Interviewer: The target is an L,D-TPase catalytic domain-containing protein from Actinomycete genus Actinoallomurus.

Its sequence is: MSISPGTRAAAVAAGAALSLTLAGCGGSDHKAASGKPAGDAPAAKPSTASYDFGNGPSTIATARNATVDIYKEAGDPSPSIKLQSPNPDGAPRVFLVMDSKPGWLHVFLPVQPNGSTGWITTREVRTAKTNYWLQVLQSGHRLKLYRGKKMLISTPAAIGKSDTPTPGGAYYLTELLQPPNPNGDYGPYAYGLSGQSTALTQFNGHDPVIGIHGTNQPKLLGTSVSHGCVRISNAMITKLAKTLPLGTPVQISA

The starting minibinder, 91 residues long, is: SETRFERQMRQLKRIDRALMRLKSKSFARGESSEKVERLTSAALRMTDAYNAFASGSEEERREVREEVLRIVREAREVLSPSERRALAEVQ

A model of the two together, with the target as the first chain:
Amino acid sequence: MSISPGTRAAAVAAGAALSLTLAGCGGSDHKAASGKPAGDAPAAKPSTASYDFGNGPSTIATARNATVDIYKEAGDPSPSIKLQSPNPDGAPRVFLVMDSKPGWLHVFLPVQPNGSTGWITTREVRTAKTNYWLQVLQSGHRLKLYRGKKMLISTPAAIGKSDTPTPGGAYYLTELLQPPNPNGDYGPYAYGLSGQSTALTQFNGHDPVIGIHGTNQPKLLGTSVSHGCVRISNAMITKLAKTLPLGTPVQISA
Amino acid sequence: SETRFERQMRQLKRIDRALMRLKSKSFARGESSEKVERLTSAALRMTDAYNAFASGSEEERREVREEVLRIVREAREVLSPSERRALAEVQ
Repeated sequence: MSISPGTRAAAVAAGAALSLTLAGCGGSDHKAASGKPAGDAPAAKPSTASYDFGNGPSTIATARNATVDIYKEAGDPSPSIKLQSPNPDGAPRVFLVMDSKPGWLHVFLPVQPNGSTGWITTREVRTAKTNYWLQVLQSGHRLKLYRGKKMLISTPAAIGKSDTPTPGGAYYLTELLQPPNPNGDYGPYAYGLSGQSTALTQFNGHDPVIGIHGTNQPKLLGTSVSHGCVRISNAMITKLAKTLPLGTPVQISA
Repeated sequence: SETRFERQMRQLKRIDRALMRLKSKSFARGESSEKVERLTSAALRMTDAYNAFASGSEEERREVREEVLRIVREAREVLSPSERRALAEVQ
């Protein structure tokens, strides 16, 4: 199964049915995996974006219609990009809301560069709230689930190698997939995040979307071995998949 | 030809998938937090039931089937008529 949701606004609008693989998710395929380095790209600055998702509920917007118009600024007369719902992998189009004005929501976008934002009209979406959020600690090799300020889960995680790092920043869960072999490299569930690798321009012919998924190599949890995806135990990814809505915030920190 | 055990495991998987789908749609539609929470609880309990059935004795499997019936019955309390029909179709 291949997951590479469109993360560039224009590319996501393409109606081609893509079978996409989450980038960097299969640790056992490191030598066989085809990742293309971002060789001439400027060195990415470390992200200092940090949001306090525990300080109150987060609002998640879900598209009502087959497309959503994205505006550079609230009140602009025409959209700058258009995104499809469902996305190419069949997931409903969701956005994590940062802020609002009358008739408008300021949202994180699942497009490059990581951390991109835009505005959508309130009429195009339904909203719901969540108190859940995820924290990934890169140096500590842990994933934590919170509800508000209460930690519900803390579990060992594998993260990206130094040359294909798991990029820091604020993201959200864009899709949930069930891999065809629940005992395989991805385990029984795989989430896509709103961000992509900063070191790769493609992975296995797809956009190098950051993922959170299970593993068939639980002994590697707590190490830096992936091409950017976060791995946790199959029991823990299953618990997340049963608990969390799409749009749940994910803070990835050093 | 599929064994009785394999048929029952496949049935549990269909119920599990249906409950997860109903939970996700309820949230996306902005339905009540109570409904979403009850469907989340049902989905988590189905995980425990599926695992217990897969590894259990014949007696333990009978107890699990009774628990699955309770899970479905309790989920139906928060479902619309059309959602109840959809859940019944996978049983």

Every structure and binding outcome discussed here comes from prediction, and none from measurement.

What does N51Q, in the binder's second helix, do?

Designer: Predicted binding is essentially unchanged. Glutamine offers the same amide as asparagine on a side chain one carbon longer, but neither makes a lasting contact with the target. The starting sequence remains the template, the design on which the next change is made and against which it is judged.

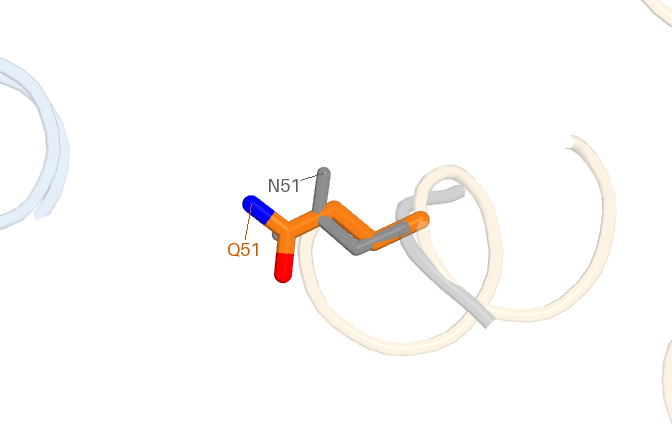
N51Q, with no target residue near enough to draw; close-ups show the old side chain in gray, the new one in orange and target residues in blue. These views use one predicted model apiece and draw its polar contacts as dashes; the discussion ignores those that don't recur across predictions.

Interviewer: How about T40I, on the same helix?

Designer: That design ranks higher. The threonine only grazes the target's K242 and T243, whereas isoleucine rests against T243. Elsewhere, the binder's K23 gains hydrogen bonds to the target backbone at A241 and K242. Isoleucine keeps threonine's branched shape but replaces the hydroxyl with a larger, nonpolar group, which may seat the helix better against the target. T40I goes into the template.

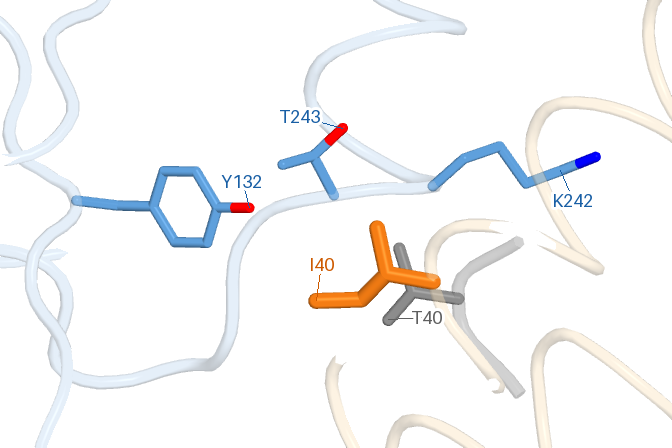
T40I, with target residues Y132, K242 and T243.

Interviewer: What happens with R29P, in the first helix?

Designer: It is far less likely to bind, by the model. R29 only brushes the target's R126, yet with proline there the binder has no reliable placement on the target. Losing so light a contact seems too little to explain that. Proline lacks the backbone hydrogen a helix uses and restricts the chain's angles, so it probably distorts this end of the helix. R29 stays.

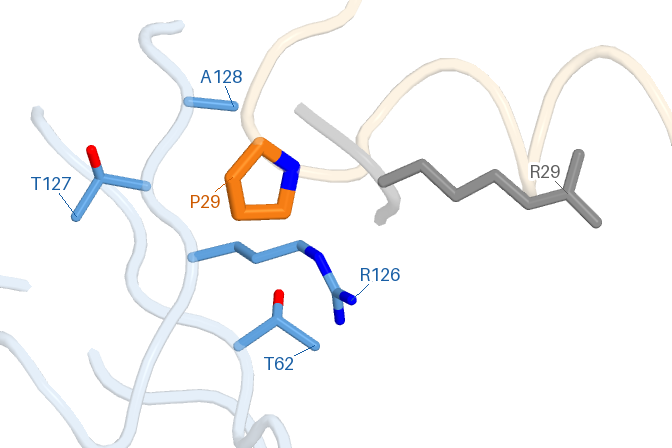
R29P, overlaid on the template's position, with target residues T62, R126, T127 and A128.

Interviewer: And I40Y, back in the second helix?

Designer: Predicted binding is greatly reduced. Isoleucine sits against the target's T243, while the tyrosine design yields no trustworthy arrangement of the complex. Taken with the threonine result, this suggests a space that suits a medium-sized nonpolar side chain but cannot take a long, rigid aromatic one. The template keeps I40.

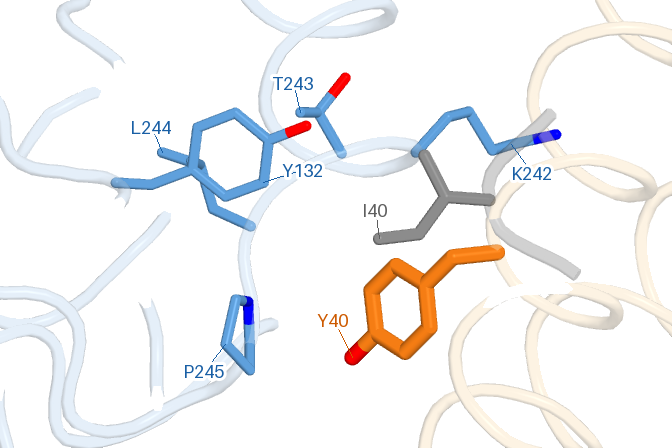
I40Y, shown with the target's Y132, K242, T243, L244 and P245.

Interviewer: How does E37M fare, about a turn away?

Designer: It ranks far lower and is set aside. In the template, E37 lies against the target's Y132 and forms a hydrogen bond with it. Methionine has similar reach but is a poor hydrogen-bond partner, so the loss of that bond is a plausible cause. The new complex is too uncertain to say what methionine touches.

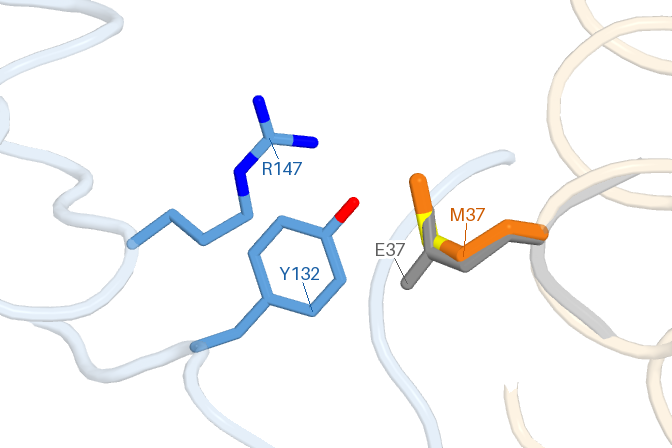
E37M, superimposed on the template, beside target residues Y132 and R147.

Interviewer: What does F27L do in the first helix?

Designer: This change is predicted to destabilize the complex severely. F27 nestles among the target's I60, A128 and K129, all on strands, and P245, on a loop. With leucine, no dependable binding arrangement emerges. Leucine is hydrophobic too, but it is smaller and lacks the flat ring, so it probably cannot span that patch. F27 is retained.

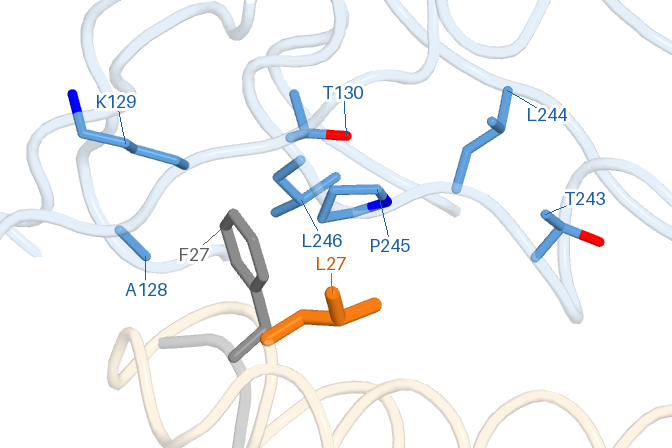
F27L, laid over the template's position, with target residues including A128, K129, T130 and P245.

Interviewer: What about S33E, early in the second helix?

Designer: Predicted binding is improved. Serine has no persistent contact with the target, while glutamate forms a salt bridge with the target's R147. Its extra length and negative charge appear to bring a positively charged partner within reach. The template now carries S33E/T40I.

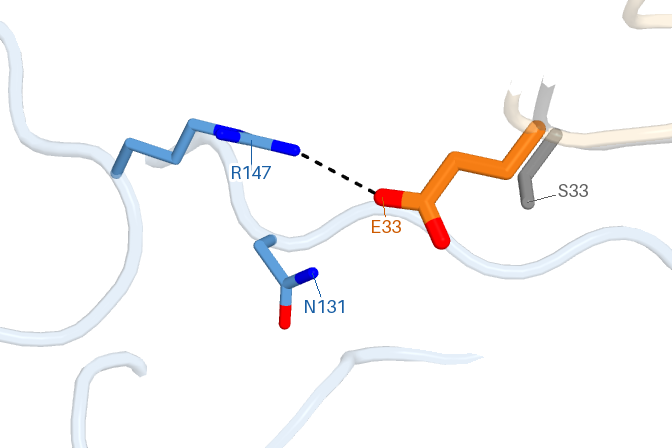
S33E, with the target's N131 and R147.

Interviewer: On that template, how does F27I compare?

Designer: It ranks far below it. Here the phenylalanine touches the target's T130 as well as I60, A128, K129 and P245, and the isoleucine design cannot be placed with confidence. Leucine and isoleucine branch differently and both fare badly, which suggests that this site needs the ring's size or shape as well as its hydrophobicity. The template keeps F27.

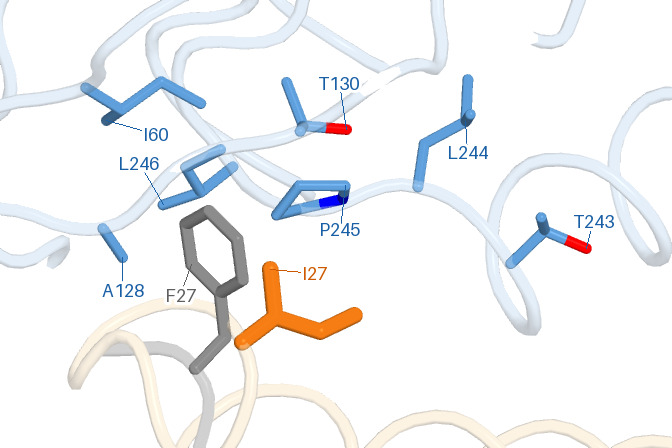
F27I, overlaid on the template, with target residues including I60, A128, T130 and P245.

Interviewer: What comes of K23R, a turn back along the first helix?

Designer: The design ranks about level with the template. K23 lies against the target's K242 and donates hydrogen bonds to the backbone of A241 and K242. Arginine bonds to the backbone of A241 and L244 instead, and the binder's E37 gains a salt bridge with the target's R147. A target helix ends here, and the exposed carbonyls at such an end may suit either positive side chain. With no clear gain, K23 stays.

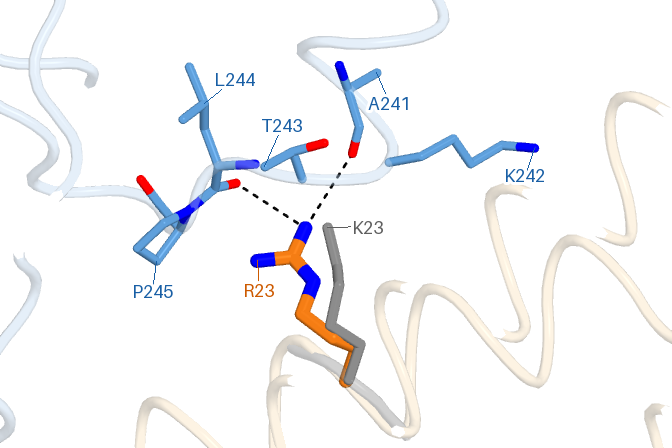
K23R, alongside target residues A241 through P245.

Interviewer: And T47D, in the second helix?

Designer: By the model, that one is less likely to bind. T47 forms a hydrogen bond with the target's K242. Aspartate might be expected to make a salt bridge with that lysine, but it merely rests against it. The binder's L44 also loses its contact with the target's K239. A salt bridge appears between binder E37 and target R147, though it seems not to compensate. Opposite charges still need suitable geometry to pair, and T47 is kept.

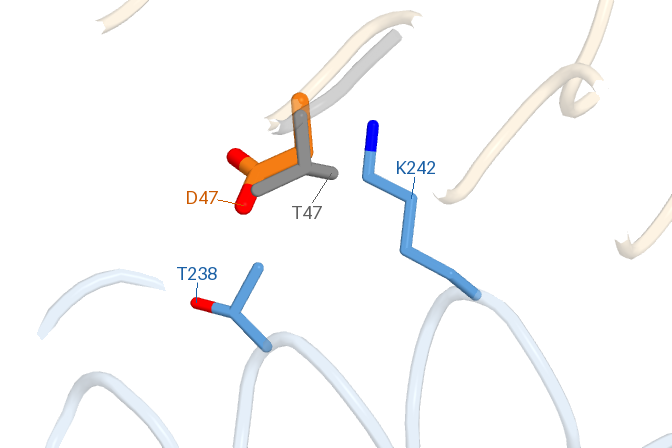
T47D, with target residues T238 and K242.

Interviewer: What is the effect of K25E, in the first helix?

Designer: It is predicted to stabilize the complex. Neither lysine nor glutamate keeps up a contact with the target, so the contacts don't explain the gain. Reversing the charge might suit a target surface bearing several lysines and arginines, but that is conjecture. The template becomes K25E/S33E/T40I.

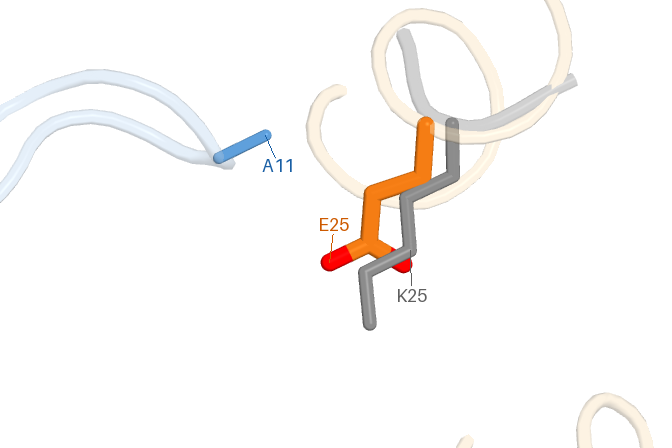
K25E, with the target's A11.

Interviewer: How about S24I, right next door?

Designer: Predicted binding is reduced. Serine makes only glancing contact with V12, in a target loop. Isoleucine presses against V12, but the binder's F27 loses touch with the target's T130. The added bulk may shift the binder enough to disturb the ring's fit, so a new hydrophobic contact can cost more than it gives. S24 remains.

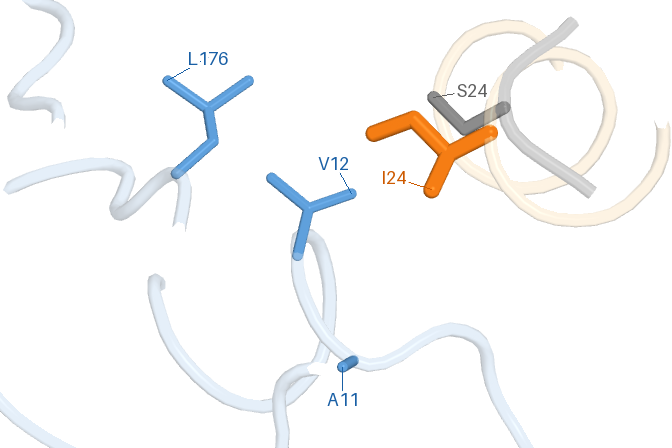
S24I, with target residues A11, V12 and L176.

Interviewer: Where does E37F, in the second helix, rank?

Designer: Far below the template. Glutamate is hydrogen-bonded to the target's Y132. Phenylalanine could in principle stack with that tyrosine, yet it makes no sustained target contact at all. Both nonpolar replacements, methionine and phenylalanine, fare poorly, which points to a need for a polar partner for Y132. E37 is left in place.

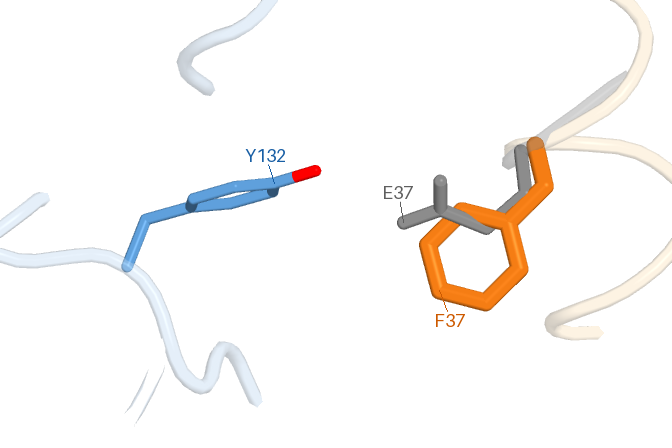
E37F, with the target's Y132.

Interviewer: What does D16E do, in the first helix?

Designer: It makes the design much less likely to bind, by the model. D16 forms a salt bridge with the target's K242. Glutamate keeps the bridge and also lies against the lysine, but the hydrogen bond from K242 to the backbone of the binder's A43 disappears. The extra carbon probably upsets the way K242 is held between its partners, even though the charge is the same. The template keeps D16.

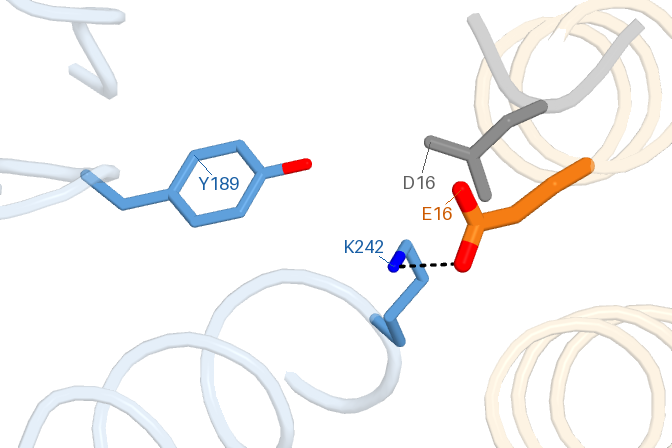
D16E, with target residues Y189 and K242.

Interviewer: Which design is best overall?

Designer: K25E/S33E/T40I, which ranks far higher than the starting design and has a confidently predicted interface.

Its sequence is: SETRFERQMRQLKRIDRALMRLKSESFARGESEEKVERLISAALRMTDAYNAFASGSEEERREVREEVLRIVREAREVLSPSERRALAEVQ

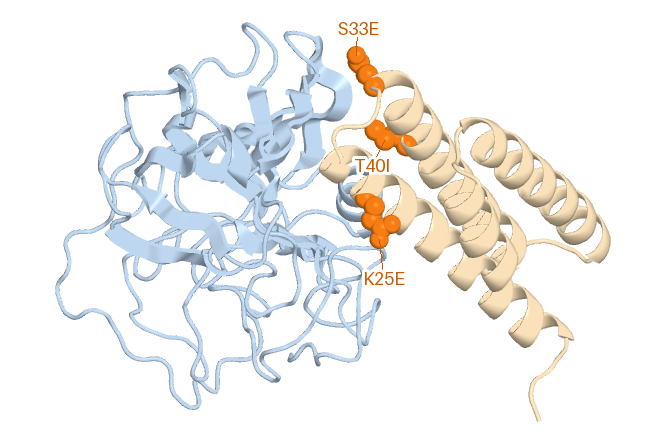
The whole final complex, with the target in pale blue, the binder in pale orange and the side chains changed by K25E/S33E/T40I as orange spheres.

Interviewer: So what does this target want from a binder?

Designer: The predictions favor two helices that surround the target's K242. Binder D16 supplies a salt bridge, T47 and the backbone of A43 supply hydrogen bonds, and M20 and L44 provide nonpolar surface beside the lysine. M20 also meets the target's Y189 and A241, and L44 its K239, though no design here varies either residue. At binder position 23, lysine or arginine can bond to the neighboring target backbone.

Around that center, the predictions favor phenylalanine at binder position 27 for the patch between the target's strands and P245, a medium-sized nonpolar residue such as isoleucine at 40 against T243, and glutamate at 37 for Y132. Glutamate is also favored at 25, with no contact to account for it, and at 33, although its salt bridge to the target's R147 is not among the final design's main contacts.

They disfavor proline at binder position 29, smaller aliphatic residues at 27, nonpolar ones at 37, and the bulk of tyrosine at 40 or isoleucine at 24. Next to the target's K242, fit appears to matter as well as charge, so the predictions favor keeping aspartate over glutamate at 16 and threonine over aspartate at 47.